User: The target is a (2Fe-2S)-binding protein from Cyanobacteriota.

Target sequence: MTFQHPSSSPSPSSPSSHPPISPSISLHFPNTDYPAIAVDPHQPLYANLTLHNSPILFGCRTGICGTCLVAATGDMLSADADEQEVLDILAPHCPTVRLACQIHAIGDLTLTPLQQNPS

Starting minibinder: PHFHERFIERMLNFIEELLKEYSGNPRAKRLLRRFKRFFERLKRAARHGHHHHHEFEFFDFLEEMLELGLTPEEAQERMQARILRLIAIILKNQ

Here is the predicted structure of the unmutated complex.
């Protein structure tokens, strides 16, 4: 009965499958072909973002060069002084702009890269 | 290794041309000098092996572009386009 056609969980019971124990957050990339992904907020964003799953370009990943510039909304820590210096060069009056490689997410984020896929 | 060194050298040449072009724009110059310092560090790291986490991360990024089948010229074009967009942001916000 229970084991006649295995792995096809009888219903798409995915909704009732319990998620992983450690909490995760969703990153959303509107106006792109990239679907939202779930990531561990205790990891830097670039640890789970690649050219395959994300529209964000992580150049130096150090906050020095500014290539990961995004408009970011959601629940995250404020930029520190080093990041703010780069933001002041690039976007001095834009409070939603961040360096994605420097974001410490607290909750779900919506990220819109200011650099698109290659032109 | 030859890909990394060619890419880095092409980027430094491009940055020097932009420094000449934008010599009258302090914010653009600040950005371009940060890029120049970064690629100069990468040049040293490429000759002596990776020295810092950030340089290691950037070389992994270059390897991802190689895995996608990009030539050094195509990778350079992508990075150049990113730098030009950052400069355009600076110009728009002045």
């Amino acid at each position: 009965m229970t084991f006649q056609h295995p792995s096809s969980s009888p219903s798409p019971s995915s909704p009732s499958s319990h998620p992983p124990i450690s909490p995760s957050i969703s990153l959303h990339f509107p106006n792109t072909d990239y679907p939202a992904i779930a990531v561990d907020p205790h990891q830097p964003l670039y640890a789970n973002l690649t050219l395959h799953n994300s529209p964000i370009l992580f150049g130096c990943r150090t906050g020095i060069c500014g290539t990961c510039l995004v408009a970011a909304t959601g629940d995250m820590l404020s930029a520190d002084a080093d990041e703010q210096e780069v933001l002041d060069i690039l976007a001095p009056h834009c409070p939603t702009v961040r360096l994605a490689c420097q974001i410490h997410a607290i909750g779900d984020l919506t990220l819109t890269p200011l650099q698109q896929n290659p032109s | 290794p030859h890909f990394h060194e060619r890419f880095i050298e092409r980027m430094l040449n491009f940055i020097e041309e932009l420094l000449k072009e934008y010599s009258g724009n302090p914010r653009a110059k600040r950005l371009l000098r940060r890029f120049k310092r970064f690629f100069e560090r990468l040049k040293r790291a490429a000759r002596h092996g990776h020295h810092h986490h950030h340089e290691f991360e950037f070389f992994d990024f270059l390897e991802e572009m190689l895995e996608l089948g990009l030539t050094p010229e195509e990778a350079q074009e992508r990075m150049q386009a990113r730098i030009l967009r950052l400069i355009a942001i600076i110009l728009k916000n002045q």

Model: Every structure and binding effect discussed here is predicted by computation, not measured.

User: In the first round, does the binder gain or lose predicted affinity with F38->W?

Model: Neither, so the starting design remains the baseline. In the binder's second helix, F38 rests against target C60. The larger tryptophan keeps that contact and also reaches target I64, but the added reach brings no clear benefit.

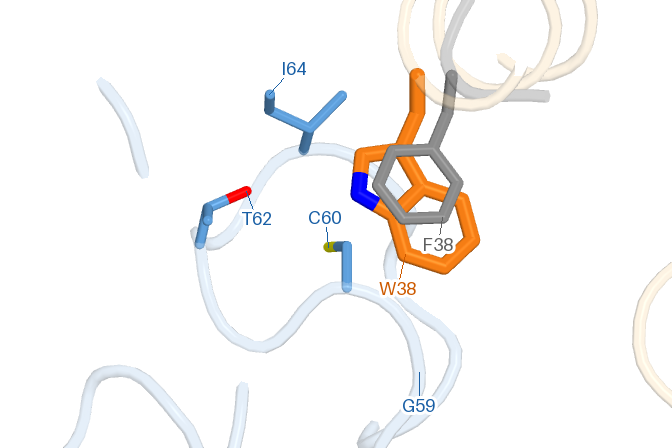
F38->W beside target G59, C60 and I64, with the old side chain gray, the new one orange and target residues blue. The close-ups each come from a single predicted structure, whose polar contacts are dashed; some don't hold up in repeat predictions, and the text doesn't count them.

User: Is the binder expected to bind better with R27->N and R34->M together?

Model: No, worse. These second-helix arginines hydrogen-bond to the target's backbone, R27 at I89 and R34 at I64, and also touch target P92 and I64, respectively. Without them, the binder cannot be placed reliably. Their long reach and hydrogen bonding may matter, though the two effects cannot be separated.

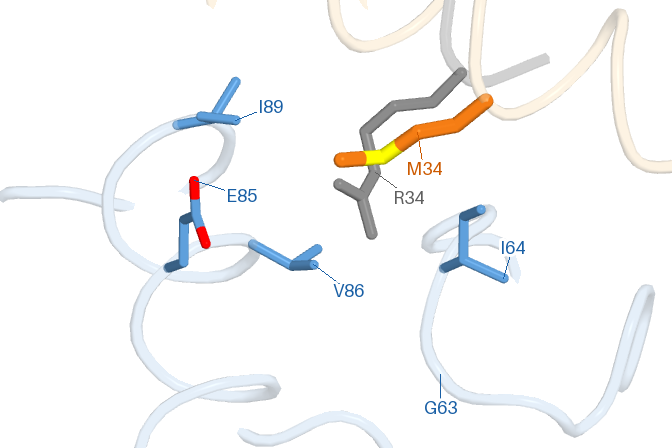
R34->M with target I64, E85, V86 and I89.

User: Is R85->N tolerated without loss of predicted affinity?

Model: Yes, and it even improves. In the binder's fourth helix, R85 hydrogen-bonds to the backbone of target L114 and leans on target Q115. Asparagine stays against Q115 and hydrogen-bonds to it instead, suggesting that a short, neutral amide suits this spot. Although binder R34 stops packing against target I64, R85->N enters the baseline.

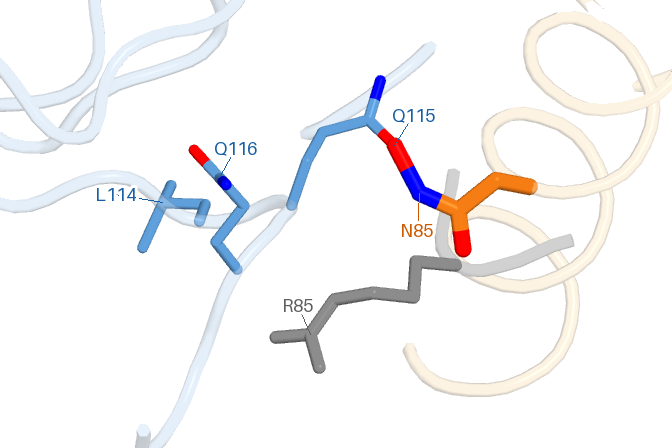
R85->N with target L114, Q115 and Q116.

User: Is modelled binding better after I89->N, or not?

Model: It is worse. Binder I89, in the fourth helix, only grazes target L69, L90, L114 and Q115, yet asparagine leaves no dependable bound arrangement. These neighbors are mostly leucines, which probably offer a polar amide little in return for shedding its water.

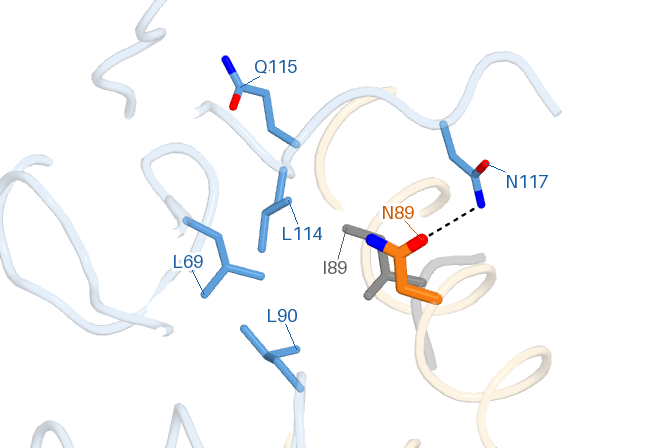
I89->N among target L69, L90, L114 and Q115.

User: Does F35->K raise or lower predicted affinity relative to the baseline?

Model: It lowers it. Binder F35, in the second helix, lies against target C65. With a flexible, charged lysine replacing the ring, the binder's position becomes uncertain. This baseline may depend on the ring's packing to stay seated.

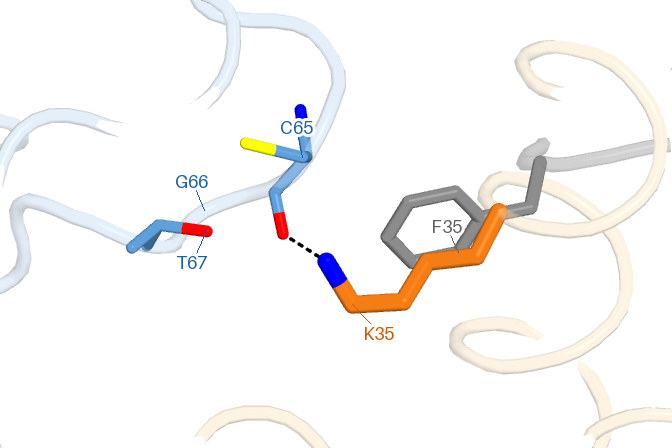
F35->K beside target C65, G66 and T67.

User: Does the binder bind better in the predictions with I89->L?

Model: No, worse. Leucine settles against target L90, where isoleucine has only glancing contacts, but binder L86 loses its contact with target G66. Both side chains are hydrophobic, so the cost may come from how their different branching fits this baseline.

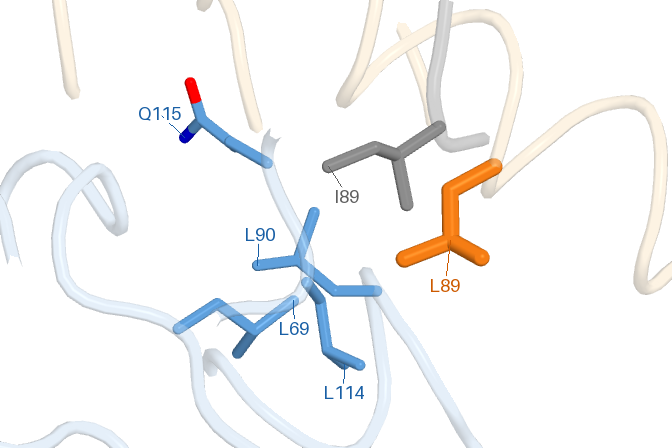
I89->L among target L69, L90, L114 and Q115.

User: Can the binder take R34->H without losing computed affinity?

Model: No, it loses affinity in the prediction. In the current baseline, binder R34 forms a salt bridge with target E85 and touches target V86. Histidine is shorter and usually uncharged, so it probably cannot sustain that bridge, though no trustworthy complex emerges to confirm this.

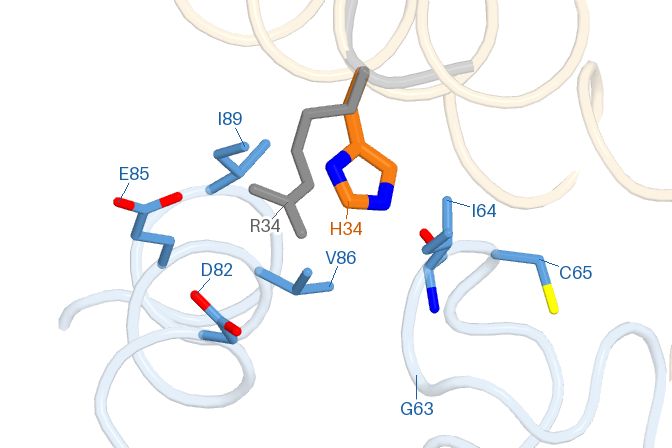
R34->H laid onto the earlier design's pose, near target I64, E85 and V86.

User: Is predicted binding better after E40->M together with L86->N?

Model: No, it is worse. Binder position 40, in the second helix, has no lasting target contact either way. In the fourth helix, L86 lies against target G66, T67 and L90. Asparagine keeps L90 and hydrogen-bonds to target Q115 and the C65 backbone, while binder N85 stops packing against Q115. New hydrogen bonds do not guarantee a gain, though neither replacement can be blamed alone.

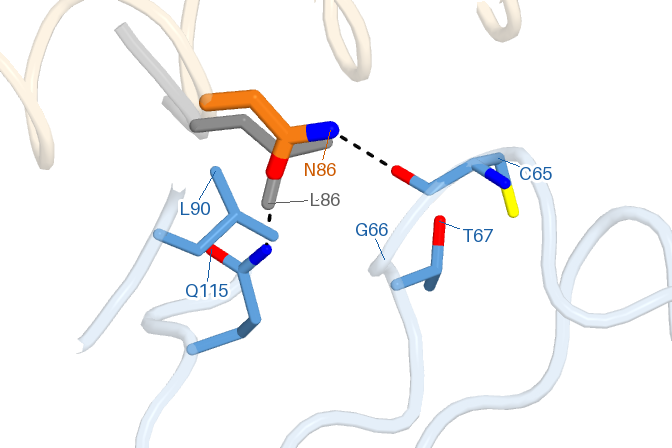
L86->N with target C65, G66, T67, L90 and Q115.

User: Is the I89->Q variant expected to gain or lose affinity?

Model: To lose it. The isoleucine's light contacts with target L69, L90, L114 and Q115 give way to an unresolved binding arrangement. Glutamine is longer than asparagine but also fares poorly, which points to polarity as the problem beside these leucines.

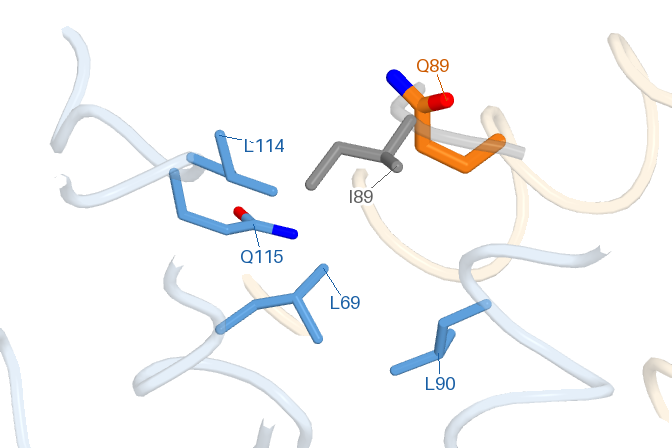
I89->Q among target L69, L90, L114 and Q115.

User: Does the modelled binder bind better with F38->W and F61->E?

Model: Yes, far better, and both join the baseline. Binder position 38 shifts from target I64 to G59 and C60. In the third helix, F61 touches target G59, whereas E61 lies against target L51 and F58, hydrogen-bonds to that F58's backbone and forms a salt bridge with target R61. Binder E64 gives up its own bridge to that arginine, while binder E57 gains contact with it.

Charge pairing plausibly helps. Since F38->W alone makes little difference in the starting design, the glutamate or the combination is the likely cause, but F61->E is not tested alone.

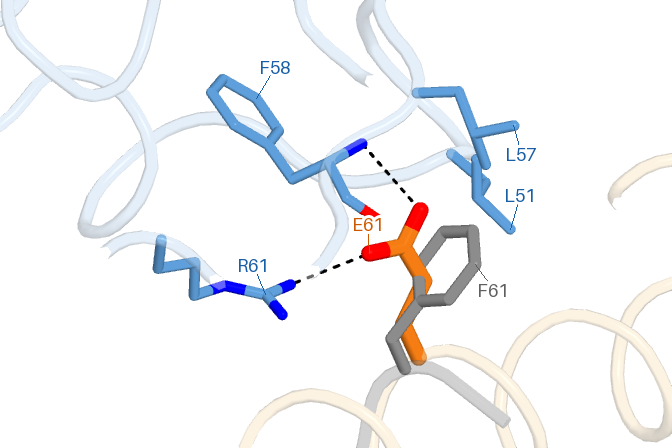
F61->E near target L51, L57, F58 and R61, with the old binder laid onto the new pose.

User: On this baseline, is I89->L tolerated without loss of predicted affinity?

Model: Yes, and this time it improves, so leucine is carried forward. Binder position 89 trades target L114 for L90. Binder R27 gains contact with target I89 and binder E61 with target L57, although binder E64 loses hydrogen bonds to target T50 and H52. The reversal suggests that the replacements at 38 and 61 seat the binder in a way that suits leucine's shape.

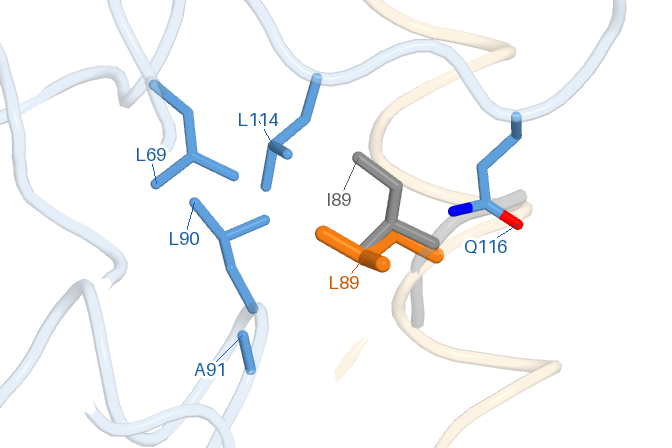
I89->L with target L69, L90, L114 and Q116.

User: Is computed binding better after E67->M, or not?

Model: It is far worse. Binder E67, in the third helix, only brushes target H52, and methionine finds no stable partner. Binder E61 loses its packing against target L51 and L57, and binder R27 against target I89. The effect may be indirect, as the local contacts do not explain its size.

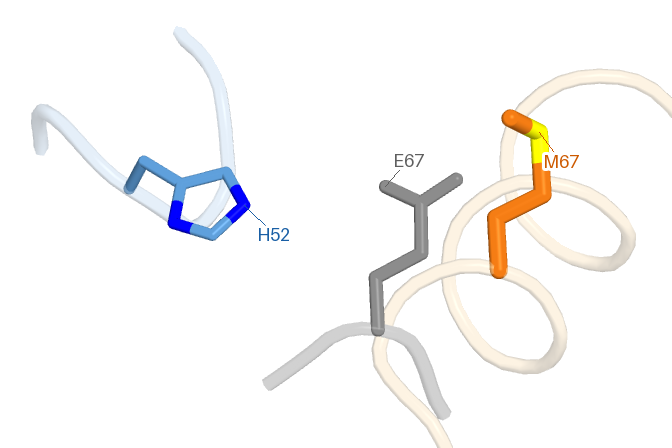
E67->M near target H52.

User: Does M79->Y gain or lose predicted affinity against the baseline?

Model: It gains, and becomes the new baseline. In the binder's fourth helix, M79 touches target T67, while tyrosine rests against target L57, whose nonpolar side chain may suit a broad ring. Binder R30 also gains a salt bridge with target E85, although binder E61 lets go of target L57 and F58.

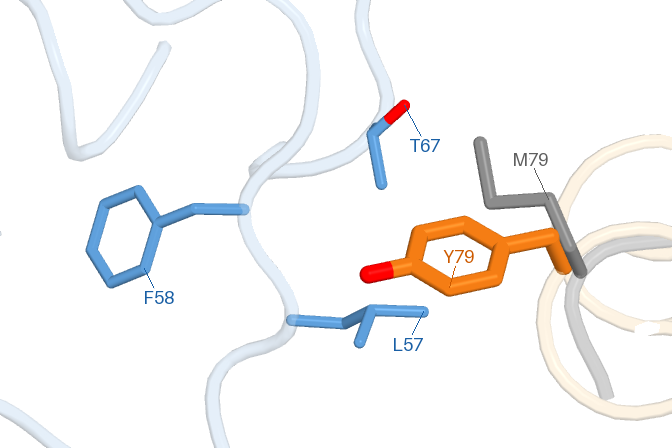
M79->Y with target L57, F58 and T67.

User: Is the binder predicted to bind better with R82->N?

Model: No, about the same, so arginine stays. From the fourth helix, R82 lies against target L57 and T67 and hydrogen-bonds to the target backbone at T67, L69 and L114. Asparagine retains the packing and the T67 bond. The other bonds may be dispensable, or offset by binder E61 regaining target F58.

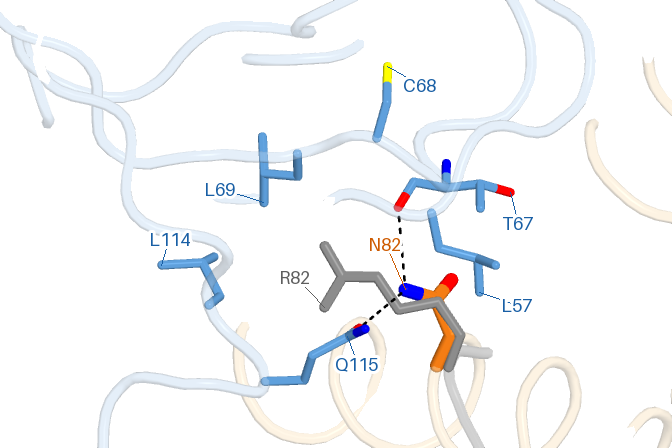
R82->N with target L57, T67, L69 and L114.

User: Are H4->F and L86->N tolerated together?

Model: Yes, with predicted affinity essentially unchanged, and neither is kept. Binder position 4, in the first helix, makes no persistent target contact before or after. L86 touches target L69 and L90, while asparagine keeps L90 and hydrogen-bonds to the target's G66 backbone. Both the baseline and the accompanying replacement differ from the earlier L86->N round, so the milder outcome has no clear cause.

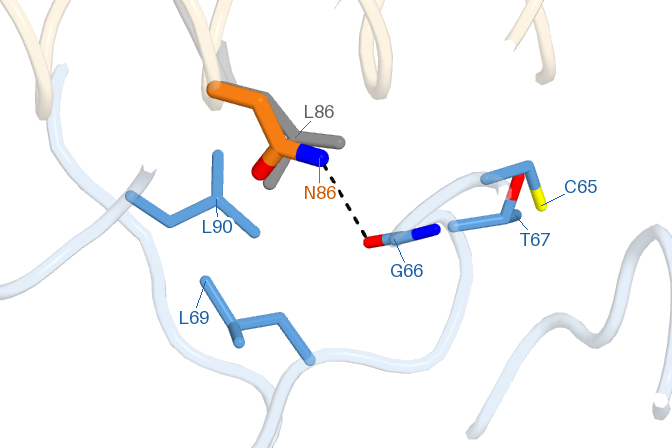
L86->N with target G66, L69 and L90.

User: Is modelled binding better after R78->Y plus L86->G?

Model: No, far worse. In the binder's fourth helix, R78 just skims target L51 and L57, while L86 sits against target L69 and L90. The variant has no convincing placement on the target. Glycine removes the packing side chain and can destabilize a helix, but the tyrosine may also contribute.

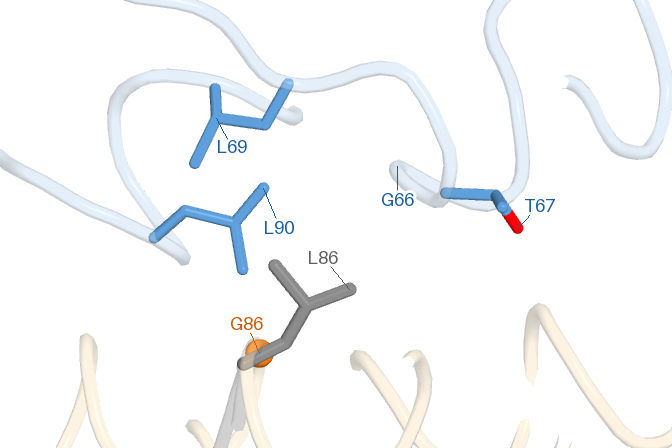
L86->G laid onto the earlier design's pose, near target G66, T67, L69 and L90.

User: Does combining F35->L with E61->W raise or lower expected affinity?

Model: It lowers it greatly. Binder position 35 keeps target C65 but trades T67 for I64. At binder position 61, tryptophan touches target L57, giving up glutamate's contact with target L51 and its salt bridge to target R61. Binder R34 also loses hold of target I64. The missing charge pair is a plausible cause, though the replacements are not separated.

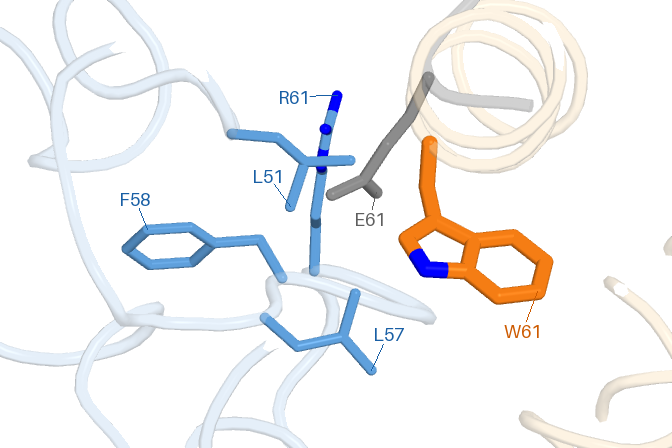
E61->W with target L51, L57, F58 and R61.

User: Is F35->K tolerated on the present baseline?

Model: Yes, computed affinity is about the same, and F35 stays. The ring lies against target C65 and T67. Lysine still touches C65, and hydrogen-bonds to its backbone and to T67. Given the earlier loss with this replacement, the revised interface may now hold the binder well enough for lysine to find partners.

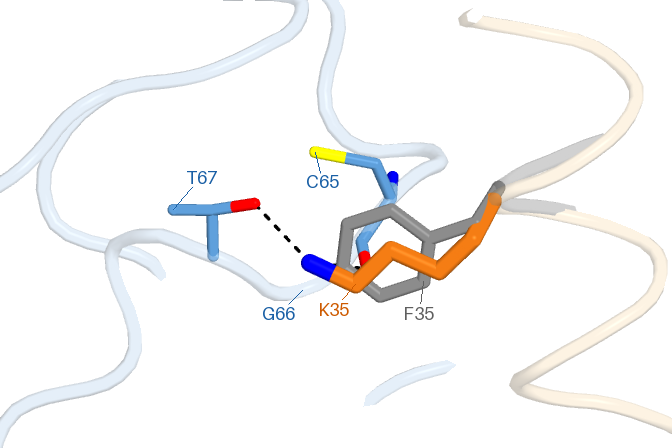
F35->K beside target C65, G66 and T67.

User: Is predicted binding better after H48->E, or not?

Model: It is essentially unchanged, and the baseline stands. Neither residue at this second-helix position engages the target steadily, which probably explains the indifference. Elsewhere, binder N85 gains contact with target Q115, and binder R30 loses its bridge to target E85.

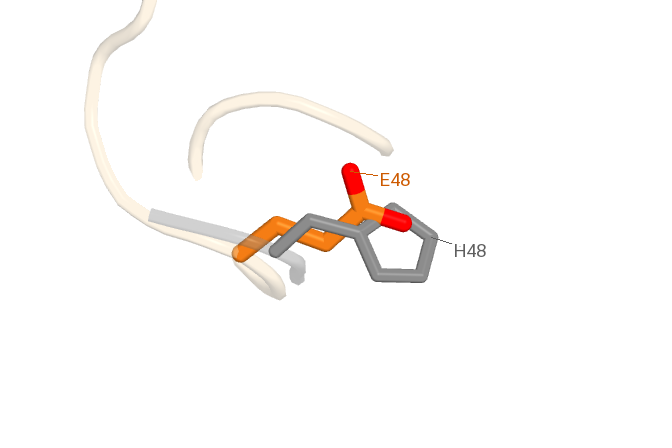
H48->E, with no target residue close enough to be drawn.

User: Which design is best overall?

Model: The one carrying F38->W, F61->E, M79->Y, R85->N and I89->L. It is predicted to bind far better than the start, with a confidently modelled interface.

Final sequence: PHFHERFIERMLNFIEELLKEYSGNPRAKRLLRRFKRWFERLKRAARHGHHHHHEFEFFDELEEMLELGLTPEEAQERYQARILNLIALILKNQ

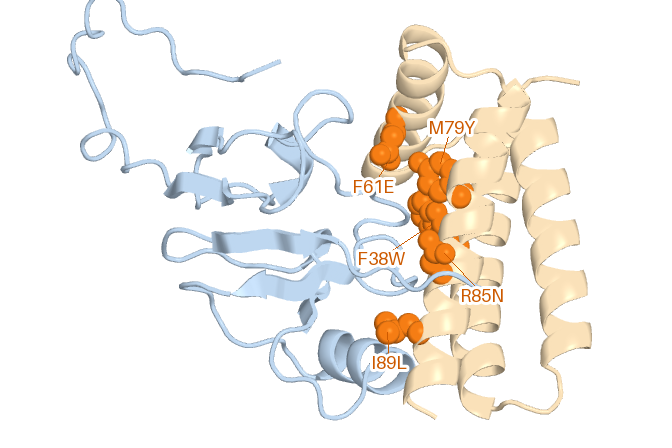
The whole final complex, with the target pale blue, the binder pale orange and side chains that differ from the start as orange spheres.

User: What does this target want from a binder?

Model: The predictions favor nonpolar packing flanked by complementary charges, spread over three binder helices. In the second, F35 and W38 cover the target's cysteine-rich loop around C60 and C65. Binder arginines at 27, 30 and 34 reach the target's backbone or its E85. In the third, glutamates at 57 and 61 pair with target R61, and the largest single predicted gain comes with E61 and W38 together.

In the fourth helix, the predictions favor tyrosine at 79 against target L57, and hydrophobic residues at 86, 89 and 90 around target L90. Binder position 82 bonds to the target backbone as either arginine or asparagine. Asparagine at 85 helps when introduced, though it has no steady contact in the final complex.

They argue against polar amides at binder position 89, histidine at 34 and methionine at 67, and against the pairs R27->N with R34->M, E40->M with L86->N, R78->Y with L86->G, and F35->L with E61->W. Some preferences depend on context: I89->L turns from harmful to helpful, and F35->K from harmful to neutral, so a rejected replacement can deserve another try once the interface changes.